Interviewer: Which surface of the target, ammonia monooxygenase from Actinomycetes, does this 94-residue minibinder cover?

The target sequence is MTHLLCRACGARLTGELRPVTDADRAAAPPVRPEEPAPSVPVGTFAVDPEPFGAPYVPGPGGHRVPGGPAGCVVLHPAESLAVRRHHDGYRLAGCCARDGMQGPNLLCDACGAEVGTLRDDCWVAESGVWLDPQAVATSPTLP

The starting binder is SKEEIMKKILNKFSDIAKKALEQVKDEEIKIKIKVALPQTDVLYGALDAPKKDLMRMLRALKKTRKQLEDYFQKSEFAKEYDEIIKKIDELLAQ

Predicted structure:
Amino acid sequence: MTHLLCRACGARLTGELRPVTDADRAAAPPVRPEEPAPSVPVGTFAVDPEPFGAPYVPGPGGHRVPGGPAGCVVLHPAESLAVRRHHDGYRLAGCCARDGMQGPNLLCDACGAEVGTLRDDCWVAESGVWLDPQAVATSPTLP
Amino acid sequence: SKEEIMKKILNKFSDIAKKALEQVKDEEIKIKIKVALPQTDVLYGALDAPKKDLMRMLRALKKTRKQLEDYFQKSEFAKEYDEIIKKIDELLAQ
């Protein structure tokens, strides 16, 4: 079992989590047609090897690609977290919900450090919370 | 292929939206364009998603583009905008 801590202040951000399995993903409940599926189930996490979020940088196809941190810890968008929404409303912008395109939109509730991004808008490929590996630490340390 | 058609739609919208941002004076329209543009970048990276997810994304893509219809129909980009919406509708009808 694993939980996440704010690197800036040491506060515990999550309950106990386990690494997601392929079986967990296959067993995920259906979502309403207008909603993106969550990246992982509640109570589980994954590590996203790809860059996530802002800043968006020029890519080879003429569109911008994510230039944010690689290695984000991904949680269910409804996972219970000791965070609060960013005070800059533009960080929370989107079509139907938060698209997560304007930089981190979640703050550590204890100290206010930017810890990650909620992305749960209707047009995203998958919904989730991406926690920045430079802002959060796992306990115990992942292998 | 459907992926190439979607790439063309996304590129065409990005082009006219960026040009529109250089000209538009209305702050409400500017904000709507600024919210719609990043959708292009994320969707471009998700074109290999399952069909049901692509259809959801296309419906959302249409929704955000239609919020700009009044502006684009009065602009020099009206034909390009109409082609984008028409192509999205063709993809949604499949």

Designer: Mostly loops. The binder's second and third helices lie across target Gly94, Cys95, Met101 and Trp123, and reach a strand at His63 and Arg64. Every structure and outcome here is predicted, and none is measured.

Interviewer: How does the binder replacement Arg56→Tyr fare?

Designer: Arg56, in helix 3, rests against target Glu34 to Pro36 and hydrogen-bonds to the backbone of Cys122 and Val124. Predicted binding is greatly reduced. No reliable pose emerges, perhaps because tyrosine cannot reproduce arginine's hydrogen bonds.

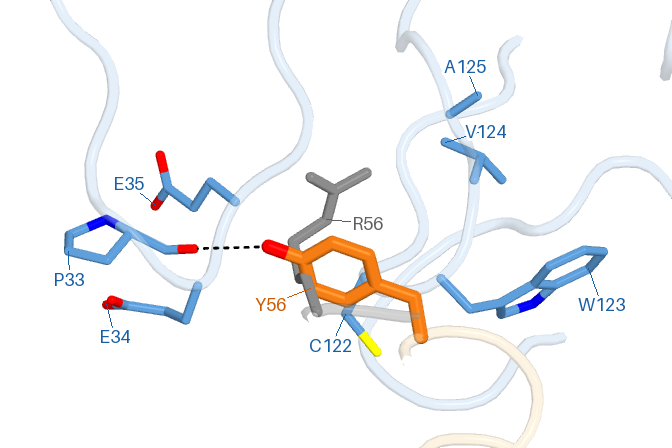
Arg56→Tyr, old side chain gray and new orange, with target residues including Glu34, Cys122 and Val124 in blue. Throughout, dashed lines are the polar contacts of just the one model drawn; the discussion ignores those that don't recur across predictions.

Interviewer: And Lys12→Ile?

Designer: Lys12, in helix 1, has no lasting target contact. Predicted affinity is higher, making this mutant the running best. Isoleucine makes no contact either, though binder Asp41 now meets target His63, so any benefit is probably indirect.

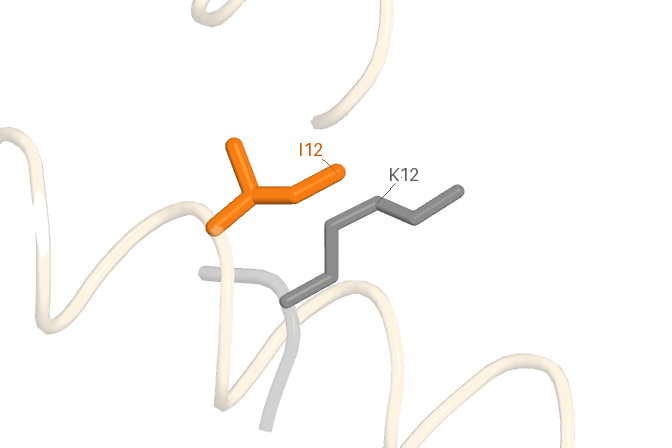
Lys12→Ile, with no target residue nearby.

Interviewer: What about Arg56→Met with Ala60→Phe?

Designer: Arg56 holds those backbone bonds, and Ala60, a turn along, sits against target Trp123. The mutant is far less likely to bind, by the model, and has no dependable pose. Lost hydrogen bonds, crowding by phenylalanine, or both could be responsible.

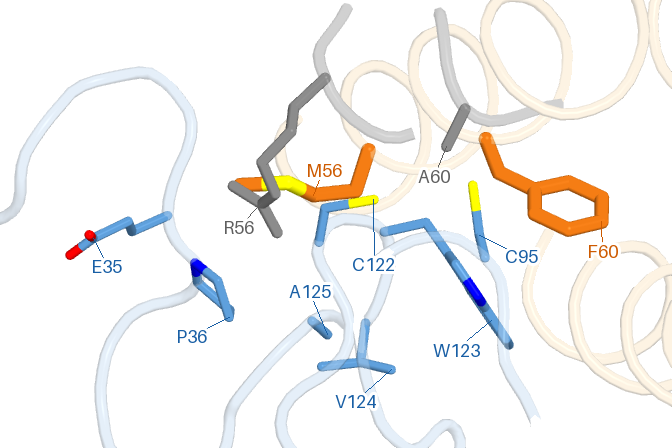
Arg56→Met and Ala60→Phe beside target Cys95 and Cys122 to Ala125.

Interviewer: What does Pro38→Asp do?

Designer: Pro38, in helix 2, leans on target Met101. Predicted binding is improved, and the replacement is kept. In a shifted pose, aspartate still touches Met101 and hydrogen-bonds to target Tyr90 and Gln102, while binder Lys32 bonds to the target Gly94 backbone. The carboxylate probably suits polar partners that proline cannot engage.

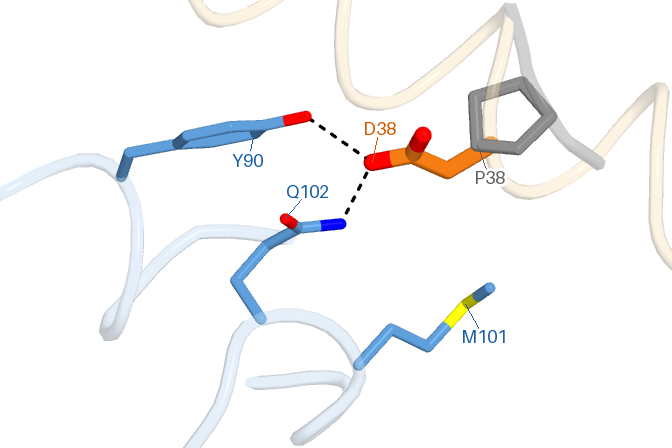
Pro38→Asp, overlaid near target Tyr90, Met101 and Gln102.

Interviewer: And Glu3→Arg with Phe72→Tyr?

Designer: Neither Glu3, in helix 1, nor Phe72, in helix 3, steadily touches the target. Predicted affinity is lower. The new residues also stay clear, but binder Asp38 loses its bond to target Tyr90 and nears the like-charged Asp99. That may hurt, though neither replacement can be singled out.

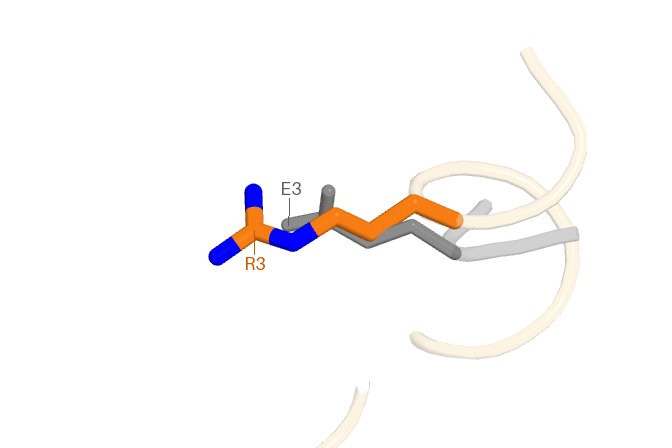
Glu3→Arg in overlay, with no target residue in range.

Interviewer: How about Val42→Gly with Ala60→Leu?

Designer: Val42, in helix 2, contacts target Met101 and Trp123; Ala60 nestles against Cys95, Cys122 and Trp123. The pair is predicted to destabilize the complex severely, leaving no trustworthy pose. Glycine may remove packing and loosen the helix, and leucine may be too large.

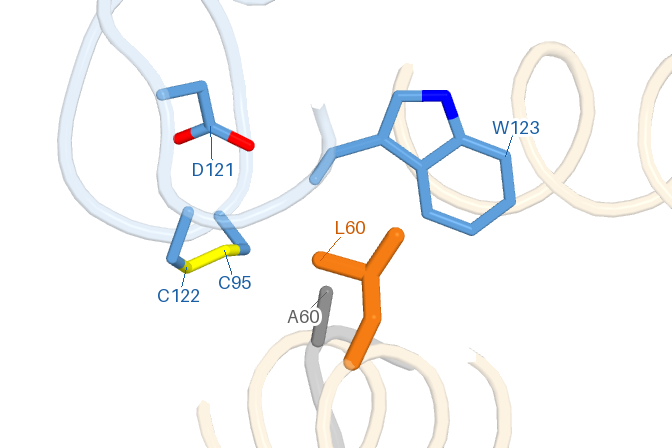
Ala60→Leu, overlaid near target Cys95, Cys122 and Trp123.

Interviewer: What happens with Val35→Ala and Lys63→His?

Designer: Val35, in helix 2, covers target Ala93 and Gly94, while Lys63, in helix 3, grazes Cys95 and Cys122. Predicted binding is sharply reduced. Alanine retains only Gly94, histidine meets Cys95, and binder Asp38 loses its Tyr90 bond. Thinner packing may contribute, but the two effects cannot be separated.

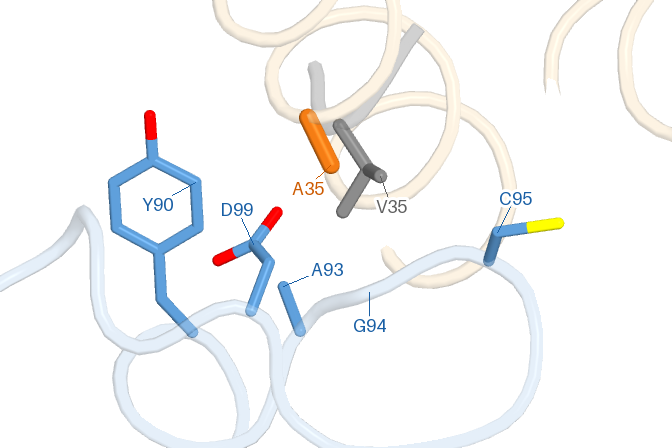
Val35→Ala beside target Tyr90, Ala93 and Gly94.

Interviewer: And Val42→Leu?

Designer: Valine lies against target Met101 and Trp123. With leucine, predicted affinity is much lower. Both contacts survive, but the binder moves, losing its hold on target Tyr90 through Ile31 and Lys34. The longer side chain may push the helix out of place.

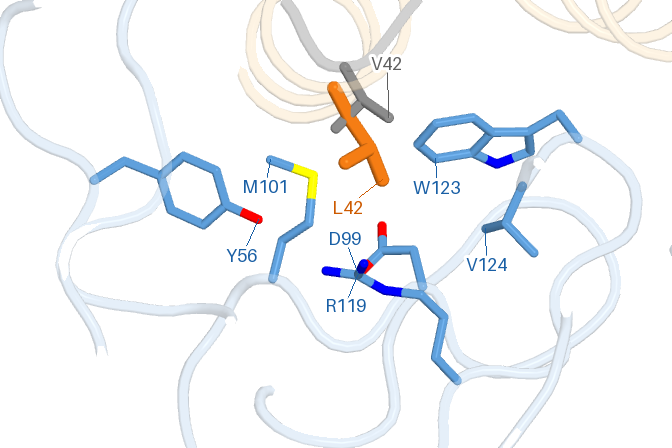
Val42→Leu, overlaid near target Met101 and Trp123.

Interviewer: What about Leu43→Ile with Phe72→Tyr?

Designer: Leu43, in helix 2, only brushes target Trp123, and Phe72 is off the interface. The pair is predicted to stabilize the complex, and both enter the running best. Ile43 settles against Trp123 and binder Ile31 gains target Gly89, although Val42 loses Met101. Tyr72 makes no contact, so a closer fit to the indole is plausible, but isoleucine is not tested alone.

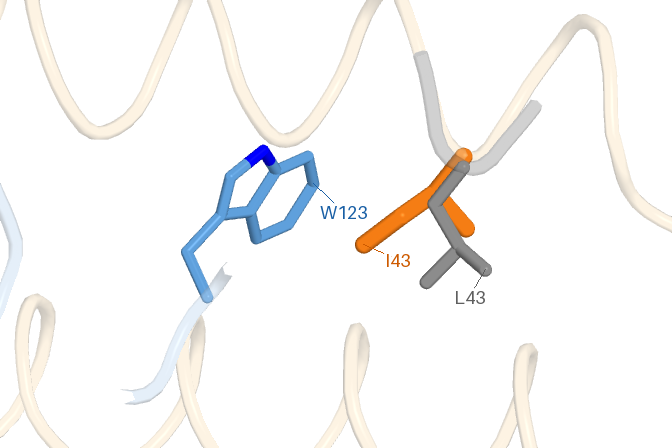
Leu43→Ile beside target Trp123.

Interviewer: And Glu3→Arg by itself?

Designer: Glu3 still has no stable target partner. By the model, this mutant is far less likely to bind. Arginine finds no partner either, yet the pose shifts and binder Lys32 loses its Gly94 bond. Local contacts don't explain why.

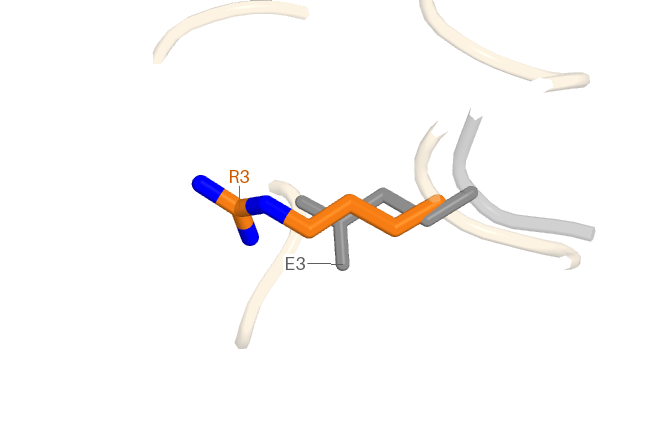
Glu3→Arg in overlay, with no target residue close enough to draw.

Interviewer: How does Asn11→Asp compare?

Designer: Asn11, in helix 1, makes no persistent target contact. Predicted binding is essentially unchanged, so the running best stays. Aspartate adds no contact, and binder Asp41 loses a salt bridge to target Arg64, suggesting that bridge matters little.

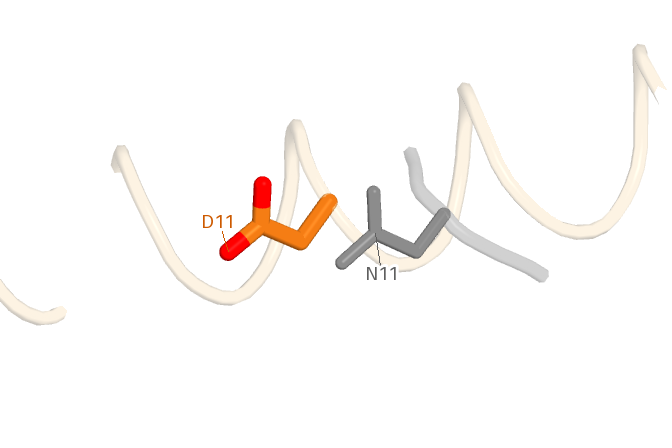
Asn11→Asp, with no target residue nearby.

Interviewer: What about Phe13→Tyr with Glu22→Lys?

Designer: Both sit in helix 1, without steady target contacts. Predicted affinity is far lower. The contacts show no change and offer no explanation, though an effect on the binder's own fold is conceivable.

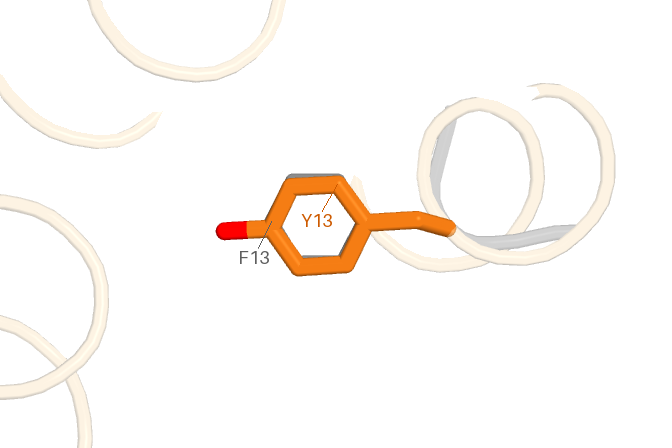
Phe13→Tyr in overlay, with no target residue in range.

Interviewer: And Ala46→Ser with Arg56→Met?

Designer: Ala46, in a loop, skims target His63. Arg56 now bonds to the target Trp123 backbone and lies against Val124 and Ala125. Predicted binding is greatly reduced. The pose moves, serine has no steady contact, and methionine only grazes Pro33, Glu34 and Cys122. Losing arginine's hydrogen-bond donors fits all three mutants at position 56, though serine may contribute here.

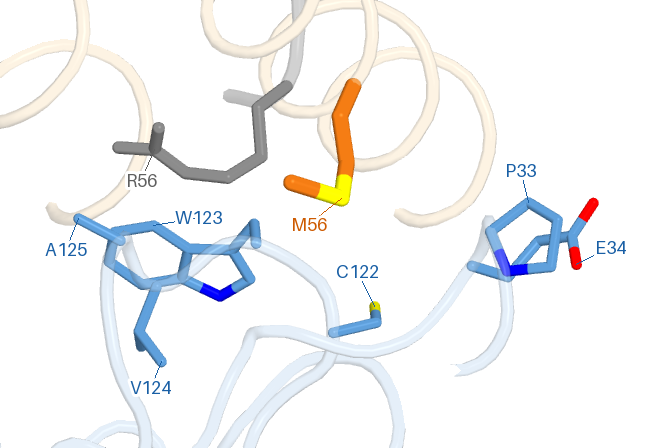
Arg56→Met near target Pro33, Glu34 and Cys122 to Ala125.

Interviewer: What does Val35→Thr do?

Designer: Val35 rests on target Ala93 and Gly94. The replacement is predicted to destabilize the complex strongly. Threonine keeps neither contact, and binder Lys32 loses its Gly94 bond. Since threonine has valine's shape with a hydroxyl for one methyl, this loop seems to favor a full nonpolar surface, which alanine also lacks.

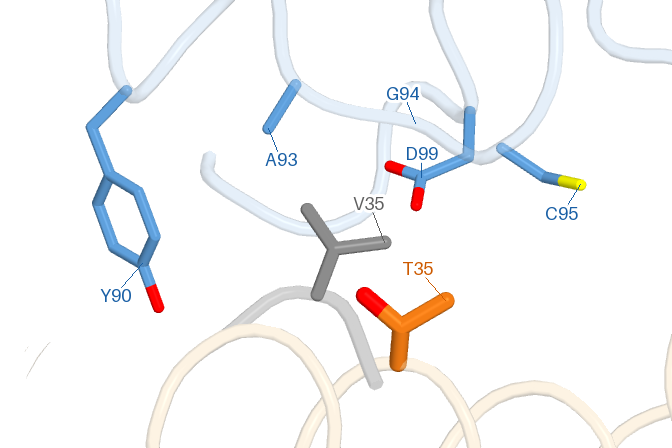
Val35→Thr beside target Ala93, Gly94 and Cys95.

Interviewer: And Ala60→Lys?

Designer: Ala60 is tucked against target Cys95, Cys122 and Trp123. Predicted affinity is much lower. Lysine forms a salt bridge with target Glu34, but loses Cys95, and the binder shifts. Space is probably tight, consistent with the mutants carrying phenylalanine or leucine here.

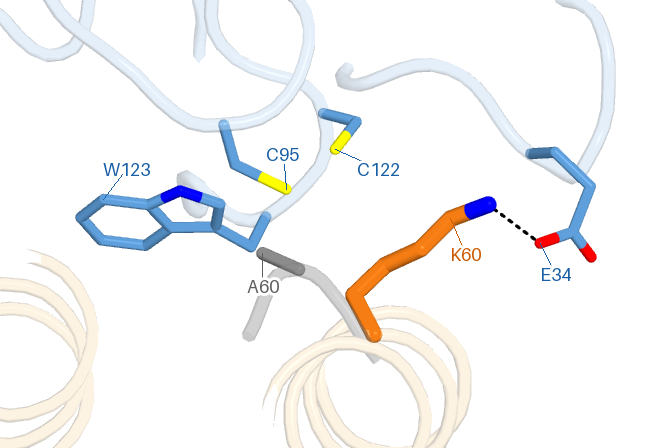
Ala60→Lys among target Glu34, Cys95, Cys122 and Trp123.

Interviewer: How about Met57→Leu?

Designer: Met57, in helix 3, touches target Trp123. The model makes this mutant far less likely to bind. Leucine still reaches Trp123, but binder Ile43 no longer does, and Asp38 loses its Tyr90 bond. Flexible methionine may fit around the ring better than branched leucine.

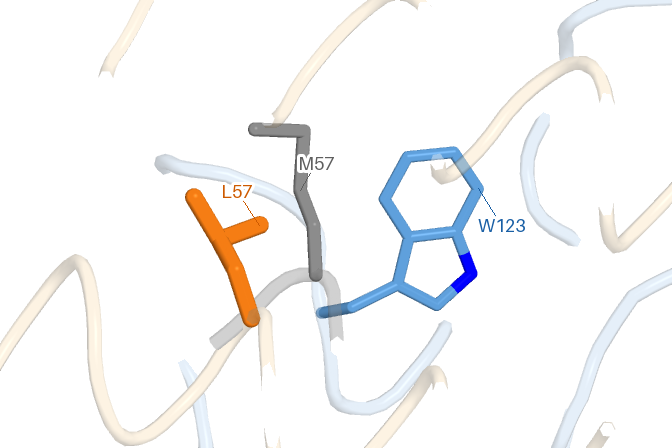
Met57→Leu beside target Trp123.

Interviewer: Which design is best overall?

Designer: The one carrying Lys12→Ile, Pro38→Asp, Leu43→Ile and Phe72→Tyr. Its predicted binding is greatly improved over the start, and its interface is modelled with confidence.

Its sequence is SKEEIMKKILNIFSDIAKKALEQVKDEEIKIKIKVALDQTDVIYGALDAPKKDLMRMLRALKKTRKQLEDYYQKSEFAKEYDEIIKKIDELLAQ

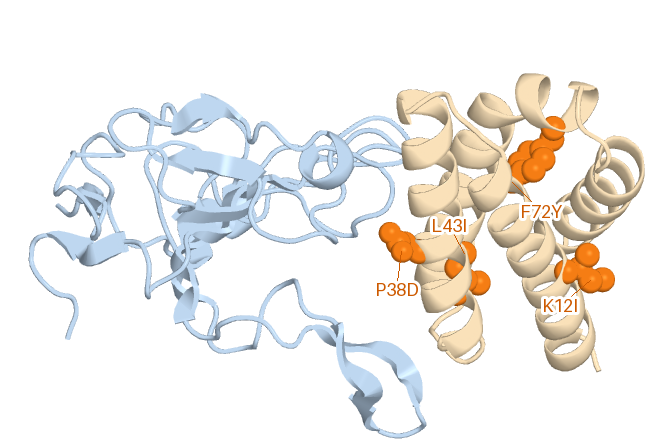
The whole final complex, target pale blue and binder pale orange, with the replaced side chains as orange spheres.

Interviewer: What does this target want from a binder?

Designer: The predictions favor snug packing around target Trp123, from binder Gln39, Val42, Ile43, Met57 and a small Ala60, with Arg56 donating a hydrogen bond to the target backbone. They also favor nonpolar Val35 against target Ala93 and Gly94, and an acceptor, Asp38, for target Tyr90 and Gln102, with binder Ile31, Lys32 and Lys34 supporting that patch.

They argue against bulk at position 60, losing arginine at 56, a smaller or polar residue at 35, and even conservative leucine replacements at 42 and 57. A new salt bridge need not make up for a displaced pose, and replacements away from the interface, such as Glu3→Arg, can still reduce predicted binding.